# Tuning a minibinder against a bS18 alanine N-acetyltransferase

The target was a [ribosomal protein bS18]-alanine N-acetyltransferase from an unclassified Candidatus Epulonipiscium, possibly one domain of it: MNIRRAIVLDADDIYQVETKSFSASWSYNSIKADLVNPIAYYWVATIGSTLVGYAGFWKVLDEAEVTNVAVLPNFRNKRIGQTLVNTMLSYCKTADVNYISLEVRESNKIARNIYERLGFAVQNIRKNYYTDPKENALIMFKNFI

The starting design was a 70-residue minibinder: SLFGVFINEDLPEELRELFRELEEKSKGKPTREAIRLAYRLLKDYYRRGDPEEVYEEFRRDLEEFEKRAR

The target's site combined a hydrophobic stretch (Trp26, Ile39, Trp58, Val60, Leu61), several acids (Asp34, Glu63, Glu65, Glu103) and an edge formed by Arg126 and Tyr129. The binder laid its third helix across this surface, with its first helix near the target's Ile39.

All structures and outcomes here were computed, and none was tested in the lab. Each candidate was built on, and compared with, the best design so far, called the parent sequence.

## 1. L2V, R36H and R40H

The L2V, R36H and R40H substitutions were predicted to reduce affinity sharply. Both histidines hydrogen-bonded to the target's Glu65, and His36 also to Glu63. But the pose shifted: the binder's Val5 and Phe6 left the target's Ile39, and Phe6 also left Val60. The new bonds apparently could not repay that lost packing.

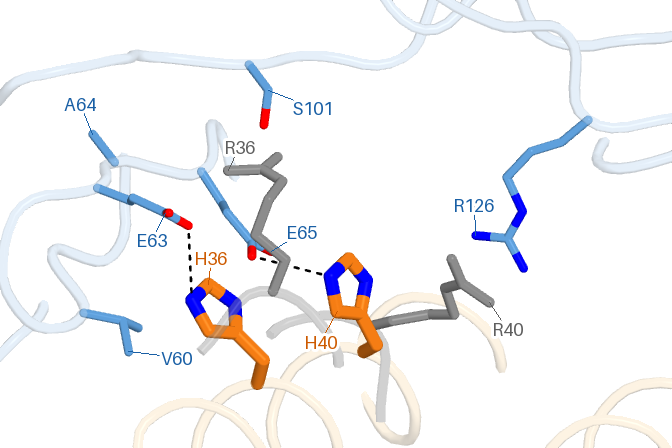
R36H and R40H near the target's Glu63, Glu65 and Arg126, with old side chains gray, new ones orange and target residues blue. Here and below, any dashes link polar atoms that lie close in one sampled model; only those that persist from model to model count as bonds in the text.

## 2. R36I and L42A

With R36I and L42A applied, predicted binding fell steeply, and no reliable pose emerged. Arg36 had only grazed the target's Ser101, while Leu42 had rested on its Trp58. Alanine may have been too small to cover that ring, and isoleucine offered the nearby acids no polar partner.

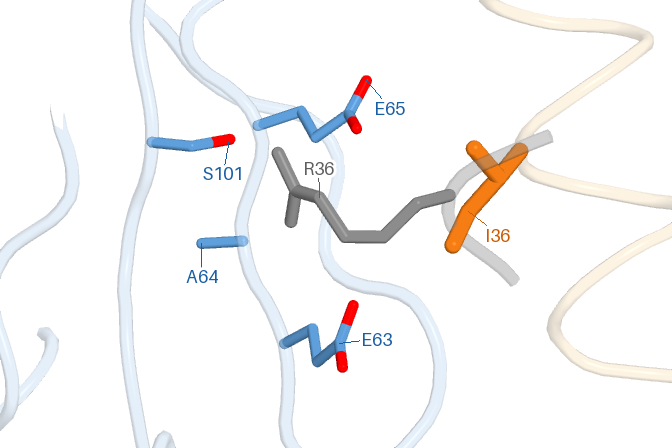
R36I near the target's Glu63, Glu65 and Ser101.

## 3. V5G, R32K and K43R

The V5G, R32K and K43R variant was modelled as a much weaker binder. Gly5 kept little hold on the target's Ile39. Lys32 still met the target's Tyr99 but lost Phe141 and the Glu63 salt bridge. Arg43 retained salt bridges to the target's Glu65 and Glu103, yet lost the hydrogen bond to the Val66 backbone and approached the like-charged Arg126. Keeping the charges did not preserve the geometry.

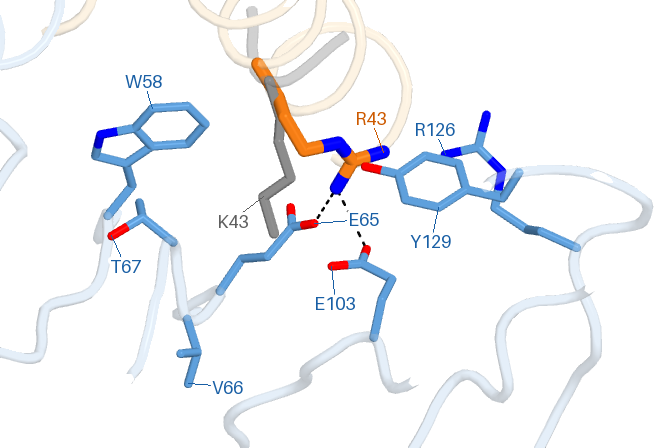
K43R among the target's Trp58, Glu65, Val66, Glu103 and Arg126.

## 4. L2V, N8R and R36H

L2V, N8R and R36H together favored binding in the prediction, and this became the parent sequence. Val2 settled on the target's Leu61, which Leu2 had only brushed. Arg8 reached the target's Asn37, where Asn8 had found no steady partner. His36 hydrogen-bonded to the target's Glu63 and Glu65, and the binder's Tyr46 gained a hydrogen bond to the target's Asp34.

Candidate 1 had also carried L2V and R36H, so the contrast pointed to adding Arg8, keeping Arg40, or both.

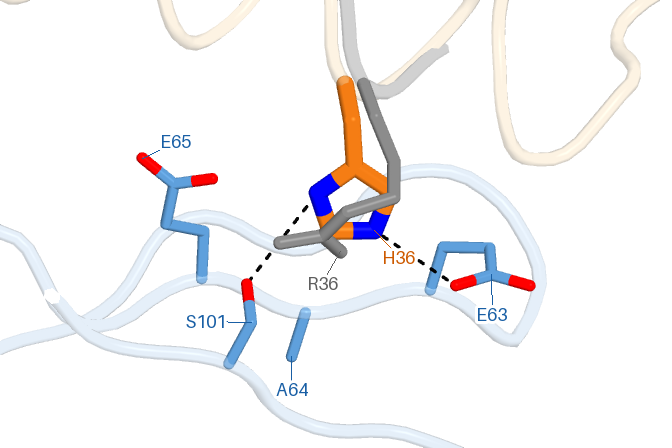
R36H beside the target's Glu63, Glu65 and Ser101.

## 5. V5R, I35P and D44I

The complex bearing V5R, I35P and D44I was predicted to be far looser than the parent's. Arg5 lay on the target's Val60 instead of Ile39, and Ile44 made no steady contact. Ile35 had packed on the target's Val60 and Glu63, whereas Pro35 hardly reached Glu63. Proline may have distorted the third helix, since the binder's nearby Arg32 also lost its Glu63 salt bridge.

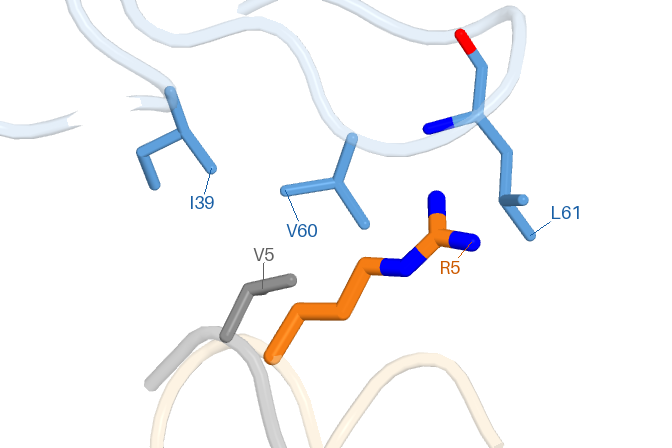
V5R near the target's Ile39, Val60 and Leu61.

## 6. F6M, R32E and R40K

The F6M, R32E and R40K substitutions greatly lowered predicted affinity. Met6 kept the target's Val60 but lost Ile39, while Lys40 sat by its Arg126 much as Arg40 had. Glu32 hydrogen-bonded to the target's Tyr99 but gave up Phe141 and the Glu63 salt bridge. Facing an acid with another acid plausibly contributed to the loss.

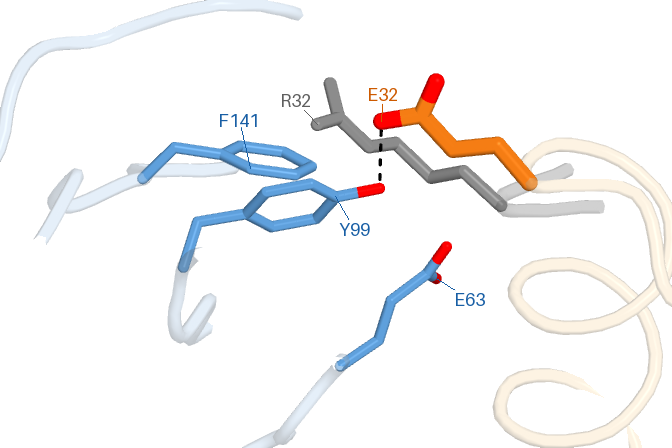
R32E near the target's Glu63, Tyr99 and Phe141.

## 7. V2I, P30A and Y39L

With V2I, P30A and Y39L applied, binding was expected to weaken. Ile2 added packing on the target's Val60, but Ala30 largely let go of its Leu61. Leu39 still touched the target's Trp58 and Glu65 but, lacking tyrosine's hydroxyl, could not hydrogen-bond to the backbone of Val60 and Glu63.

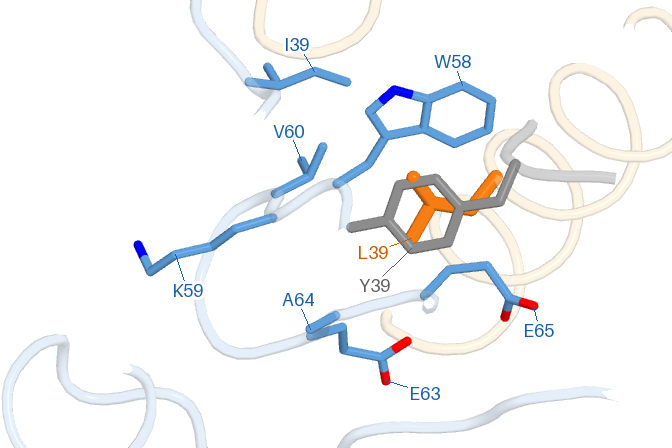
Y39L against the target's Trp58, Val60, Glu63 and Glu65.

## 8. L42V, K43I and R47I

The L42V, K43I and R47I variant looked far weaker in the model, with no dependable placement on the target. Lys43 had paired with the target's Glu65 and Glu103, and Arg47 had hydrogen-bonded to its Tyr129. Isoleucine can do neither job, and the shorter Val42 may have covered the target's Trp58 less well than leucine.

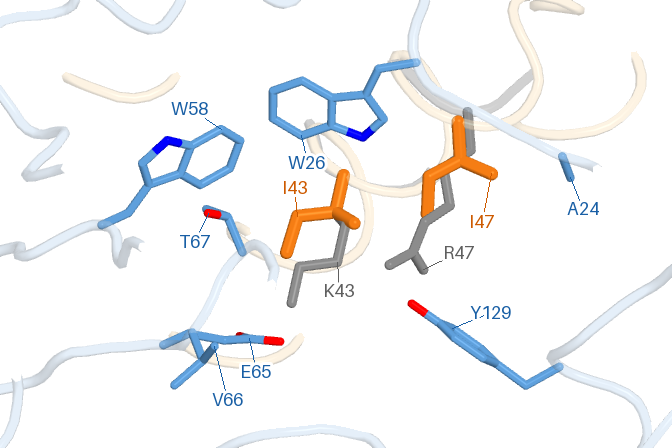
K43I and R47I near the target's Trp26, Trp58, Glu65 and Tyr129.

## 9. L42F, D44T and R47Y

L42F, D44T and R47Y strongly disfavored predicted binding. Phe42 stayed on the target's Trp58, and Thr44, like Asp44, only skimmed its Arg126 and Tyr129. The clearest change was at Tyr47, which brushed several target residues but lost arginine's packing on Trp26 and hydrogen bond to Tyr129. The binder's His36 and Tyr46 also lost hydrogen bonds, and new salt bridges elsewhere evidently did not compensate.

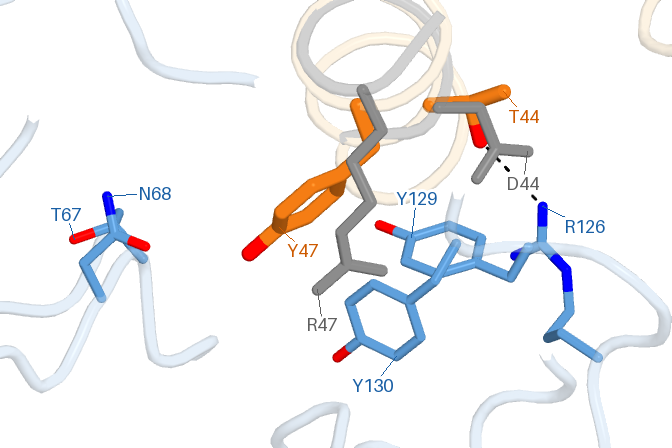
R47Y and D44T near the target's Arg126, Tyr129 and Tyr130, with the old binder overlaid on the new pose.

## 10. Y39I, L42I and Y46L

The complex bearing Y39I, L42I and Y46L was computed to be much looser. All three new side chains still met the target's Trp58. However, the binder's Ile39 lost the hydrogen bonds to the target's backbone, and Leu46 lost the target's Ser30 and Asp34. Hydrophobic contact alone seemed a poor replacement for tyrosines that both packed and hydrogen-bonded.

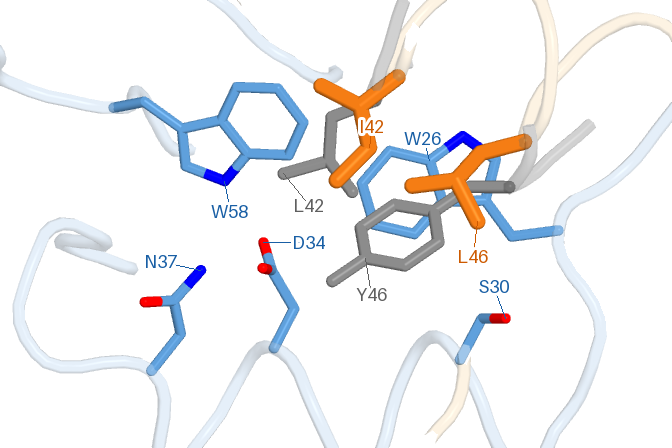
Y46L and L42I near the target's Trp26, Ser30, Asp34 and Trp58.

## 11. L42Y, Y46M and R47L

The L42Y, Y46M and R47L substitutions reduced predicted affinity. Tyr42 kept leucine's contact with the target's Trp58. Met46 retained much of tyrosine's packing but lost Trp58 and the hydrogen bond to the target's Asp34. Leu47 lay on the target's Ala24 and Trp26 with no bond to Tyr129, so packing again outlasted the polar links.

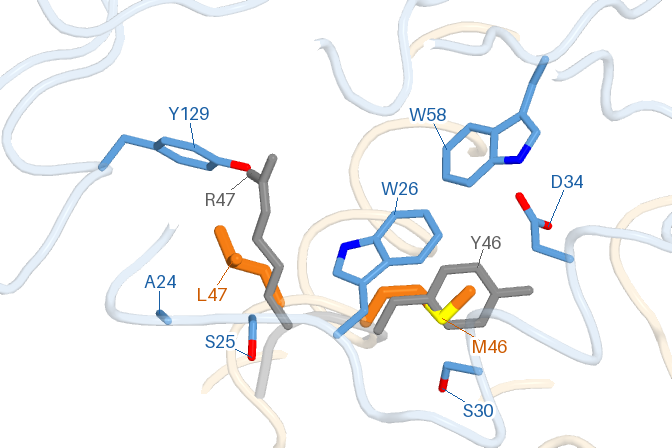
Y46M and R47L near the target's Trp26, Asp34, Trp58 and Tyr129.

## 12. V5A and R8K

With V5A and R8K applied, modelled binding was reduced. Lys8 met the target's Asn37 as arginine had, but the smaller Ala5 scarcely reached its Ile39. The binder's Tyr46 also lost its hydrogen bond to the target's Asp34. As with glycine in candidate 3, position 5 may have needed more bulk.

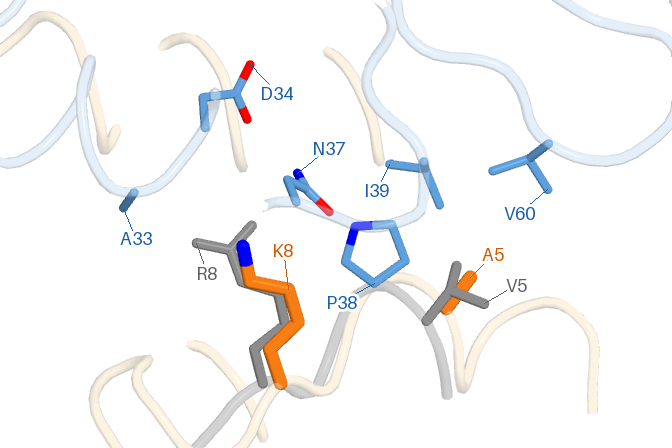
R8K and V5A near the target's Asp34, Asn37 and Ile39.

## 13. V2L, Y39N and K43P

The V2L, Y39N and K43P variant was predicted to bind far more weakly, and its pose was uncertain. V2L merely restored the starting residue. The likelier causes were losing Tyr39's ring and reach to the target's backbone, and exchanging Lys43's salt bridges for a proline within the helix.

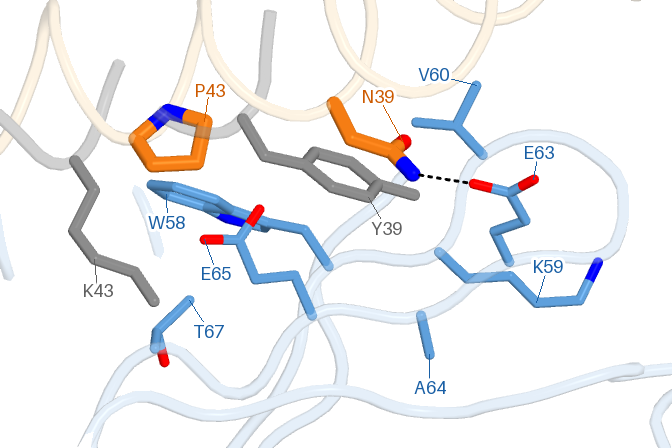
Y39N and K43P near the target's Trp58, Val60, Glu63 and Glu65.

## 14. R32K and R40H

R32K and R40H heavily disfavored binding in the model. Lys32 packed on the target's Tyr99 and Phe141 but, as in candidate 3, missed the Glu63 salt bridge. The binder's Ile35 and His36 lost contacts with that acid too. His40 lay on the target's Arg126 and Tyr129 without the old charge clash, yet any relief was seemingly outweighed.

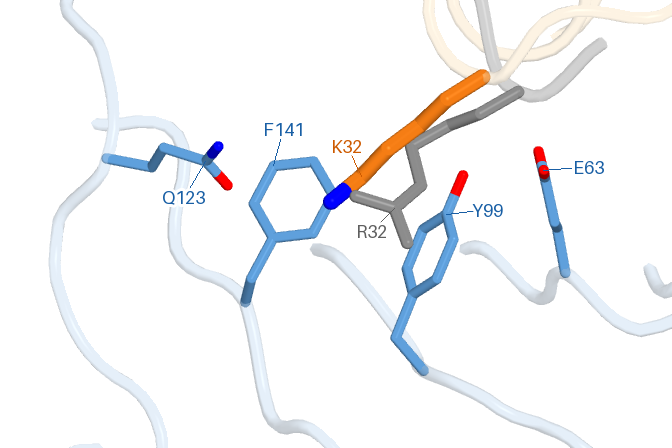
R32K near the target's Glu63, Tyr99 and Phe141.

## 15. R40E and Y46R

The complex bearing R40E and Y46R was expected to be far looser. Each mutation made a salt bridge to the target, Glu40 with Arg126 and Arg46 with Asp34. But Arg46 lost tyrosine's packing on the target's Trp58 and Ser30, and the binder's Ile35 and His36 slipped from Glu63. Matching charges apparently did not make up for a poorer fit.

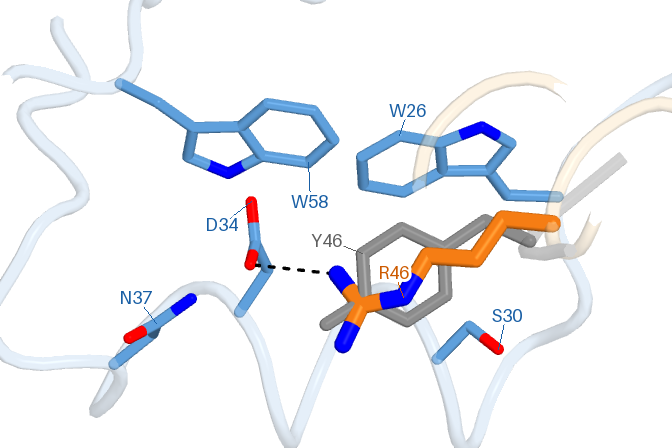
Y46R near the target's Trp26, Asp34 and Trp58.

## 16. R48K and Y55K

The R48K and Y55K substitutions enhanced predicted affinity, and the candidate became the parent sequence. Neither position, in the third and fourth helices respectively, touched the target steadily before or after. The binder's Arg8 gained a salt bridge with the target's Asp34, but that had also appeared in candidates 9 and 10, so the contacts did not really explain the gain.

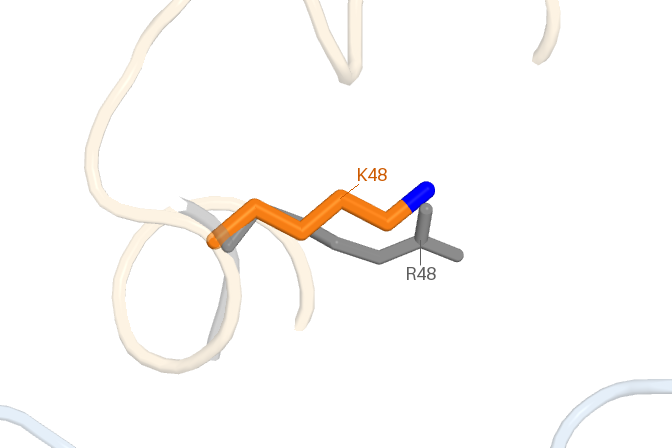
R48K, with no target residue close enough to be drawn.

## 17. F6D, R40V and D44F

With F6D, R40V and D44F applied, predicted binding dropped markedly. Asp6 lost phenylalanine's packing on the target's Ile39 and Val60, a hydrophobic patch ill suited to a small acid, and the first helix rearranged its contacts. Val40 hardly touched the target's Arg126, and Phe44 traded a salt bridge with Arg126 for packing on Tyr129.

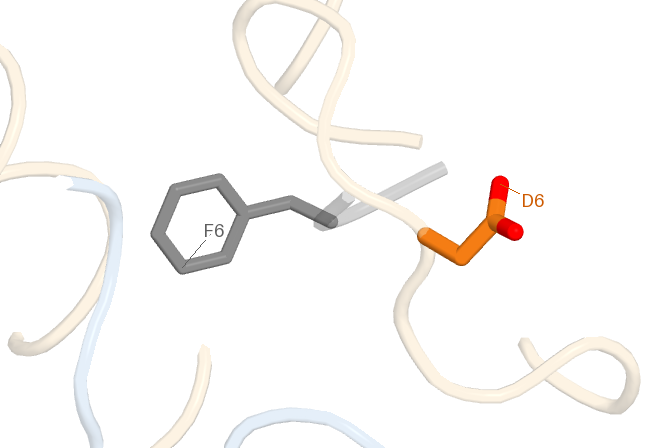
F6D, with the old binder overlaid on the new pose and no target residue close enough to be drawn.

## What this target wants from a binder

The best design was candidate 16, which carried L2V, N8R, R36H, R48K and Y55K. It had a confidently modelled interface and was predicted to bind far better than the start.

Its sequence was: SVFGVFIREDLPEELRELFRELEEKSKGKPTREAIHLAYRLLKDYYRKGDPEEVKEEFRRDLEEFEKRAR

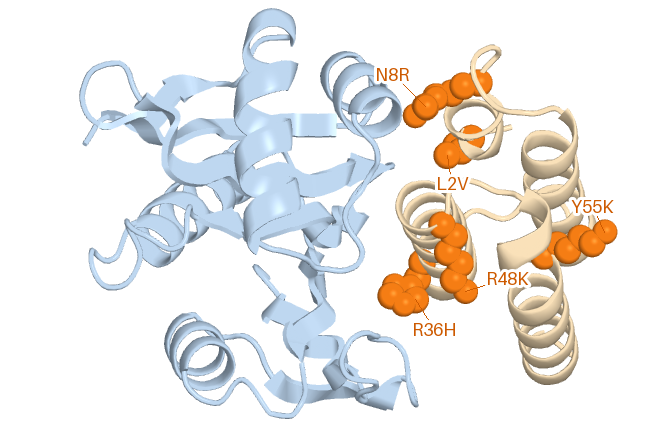
The whole final complex, with the target pale blue, the binder pale orange and side chains that differ from the start as orange spheres.

Because mutations always came in groups, the preferences at single positions remain inferences. The predictions favored a third helix that both packed and hydrogen-bonded. The binder's Tyr39, Leu42 and Tyr46 covered the target's Trp58, with Tyr39 bonding to the target's backbone and Tyr46 to its Asp34. The binder's Ile35 added hydrophobic packing on the target's Val60.

Around that core, the predictions favored specific polar partners: the binder's Arg32 for the target's Glu63, His36 for Glu65, Lys43 for Glu65 and Glu103, Asp44 for Arg126, and Arg47 for Tyr129. At the flank, they favored hydrophobic Val2, Val5, Phe6 and Pro30 against the target's Ile39, Val60 and Leu61, with the binder's Arg8 reaching Asp34 and Asn37.

The predictions disfavored candidates that put proline in the third helix, replaced either interface tyrosine, shrank or charged positions 5 and 6, or swapped lysine and arginine at positions 32 and 43. Even the binder's Arg40, despite its like-charged neighbor Arg126 on the target, was never replaced in a candidate predicted to improve.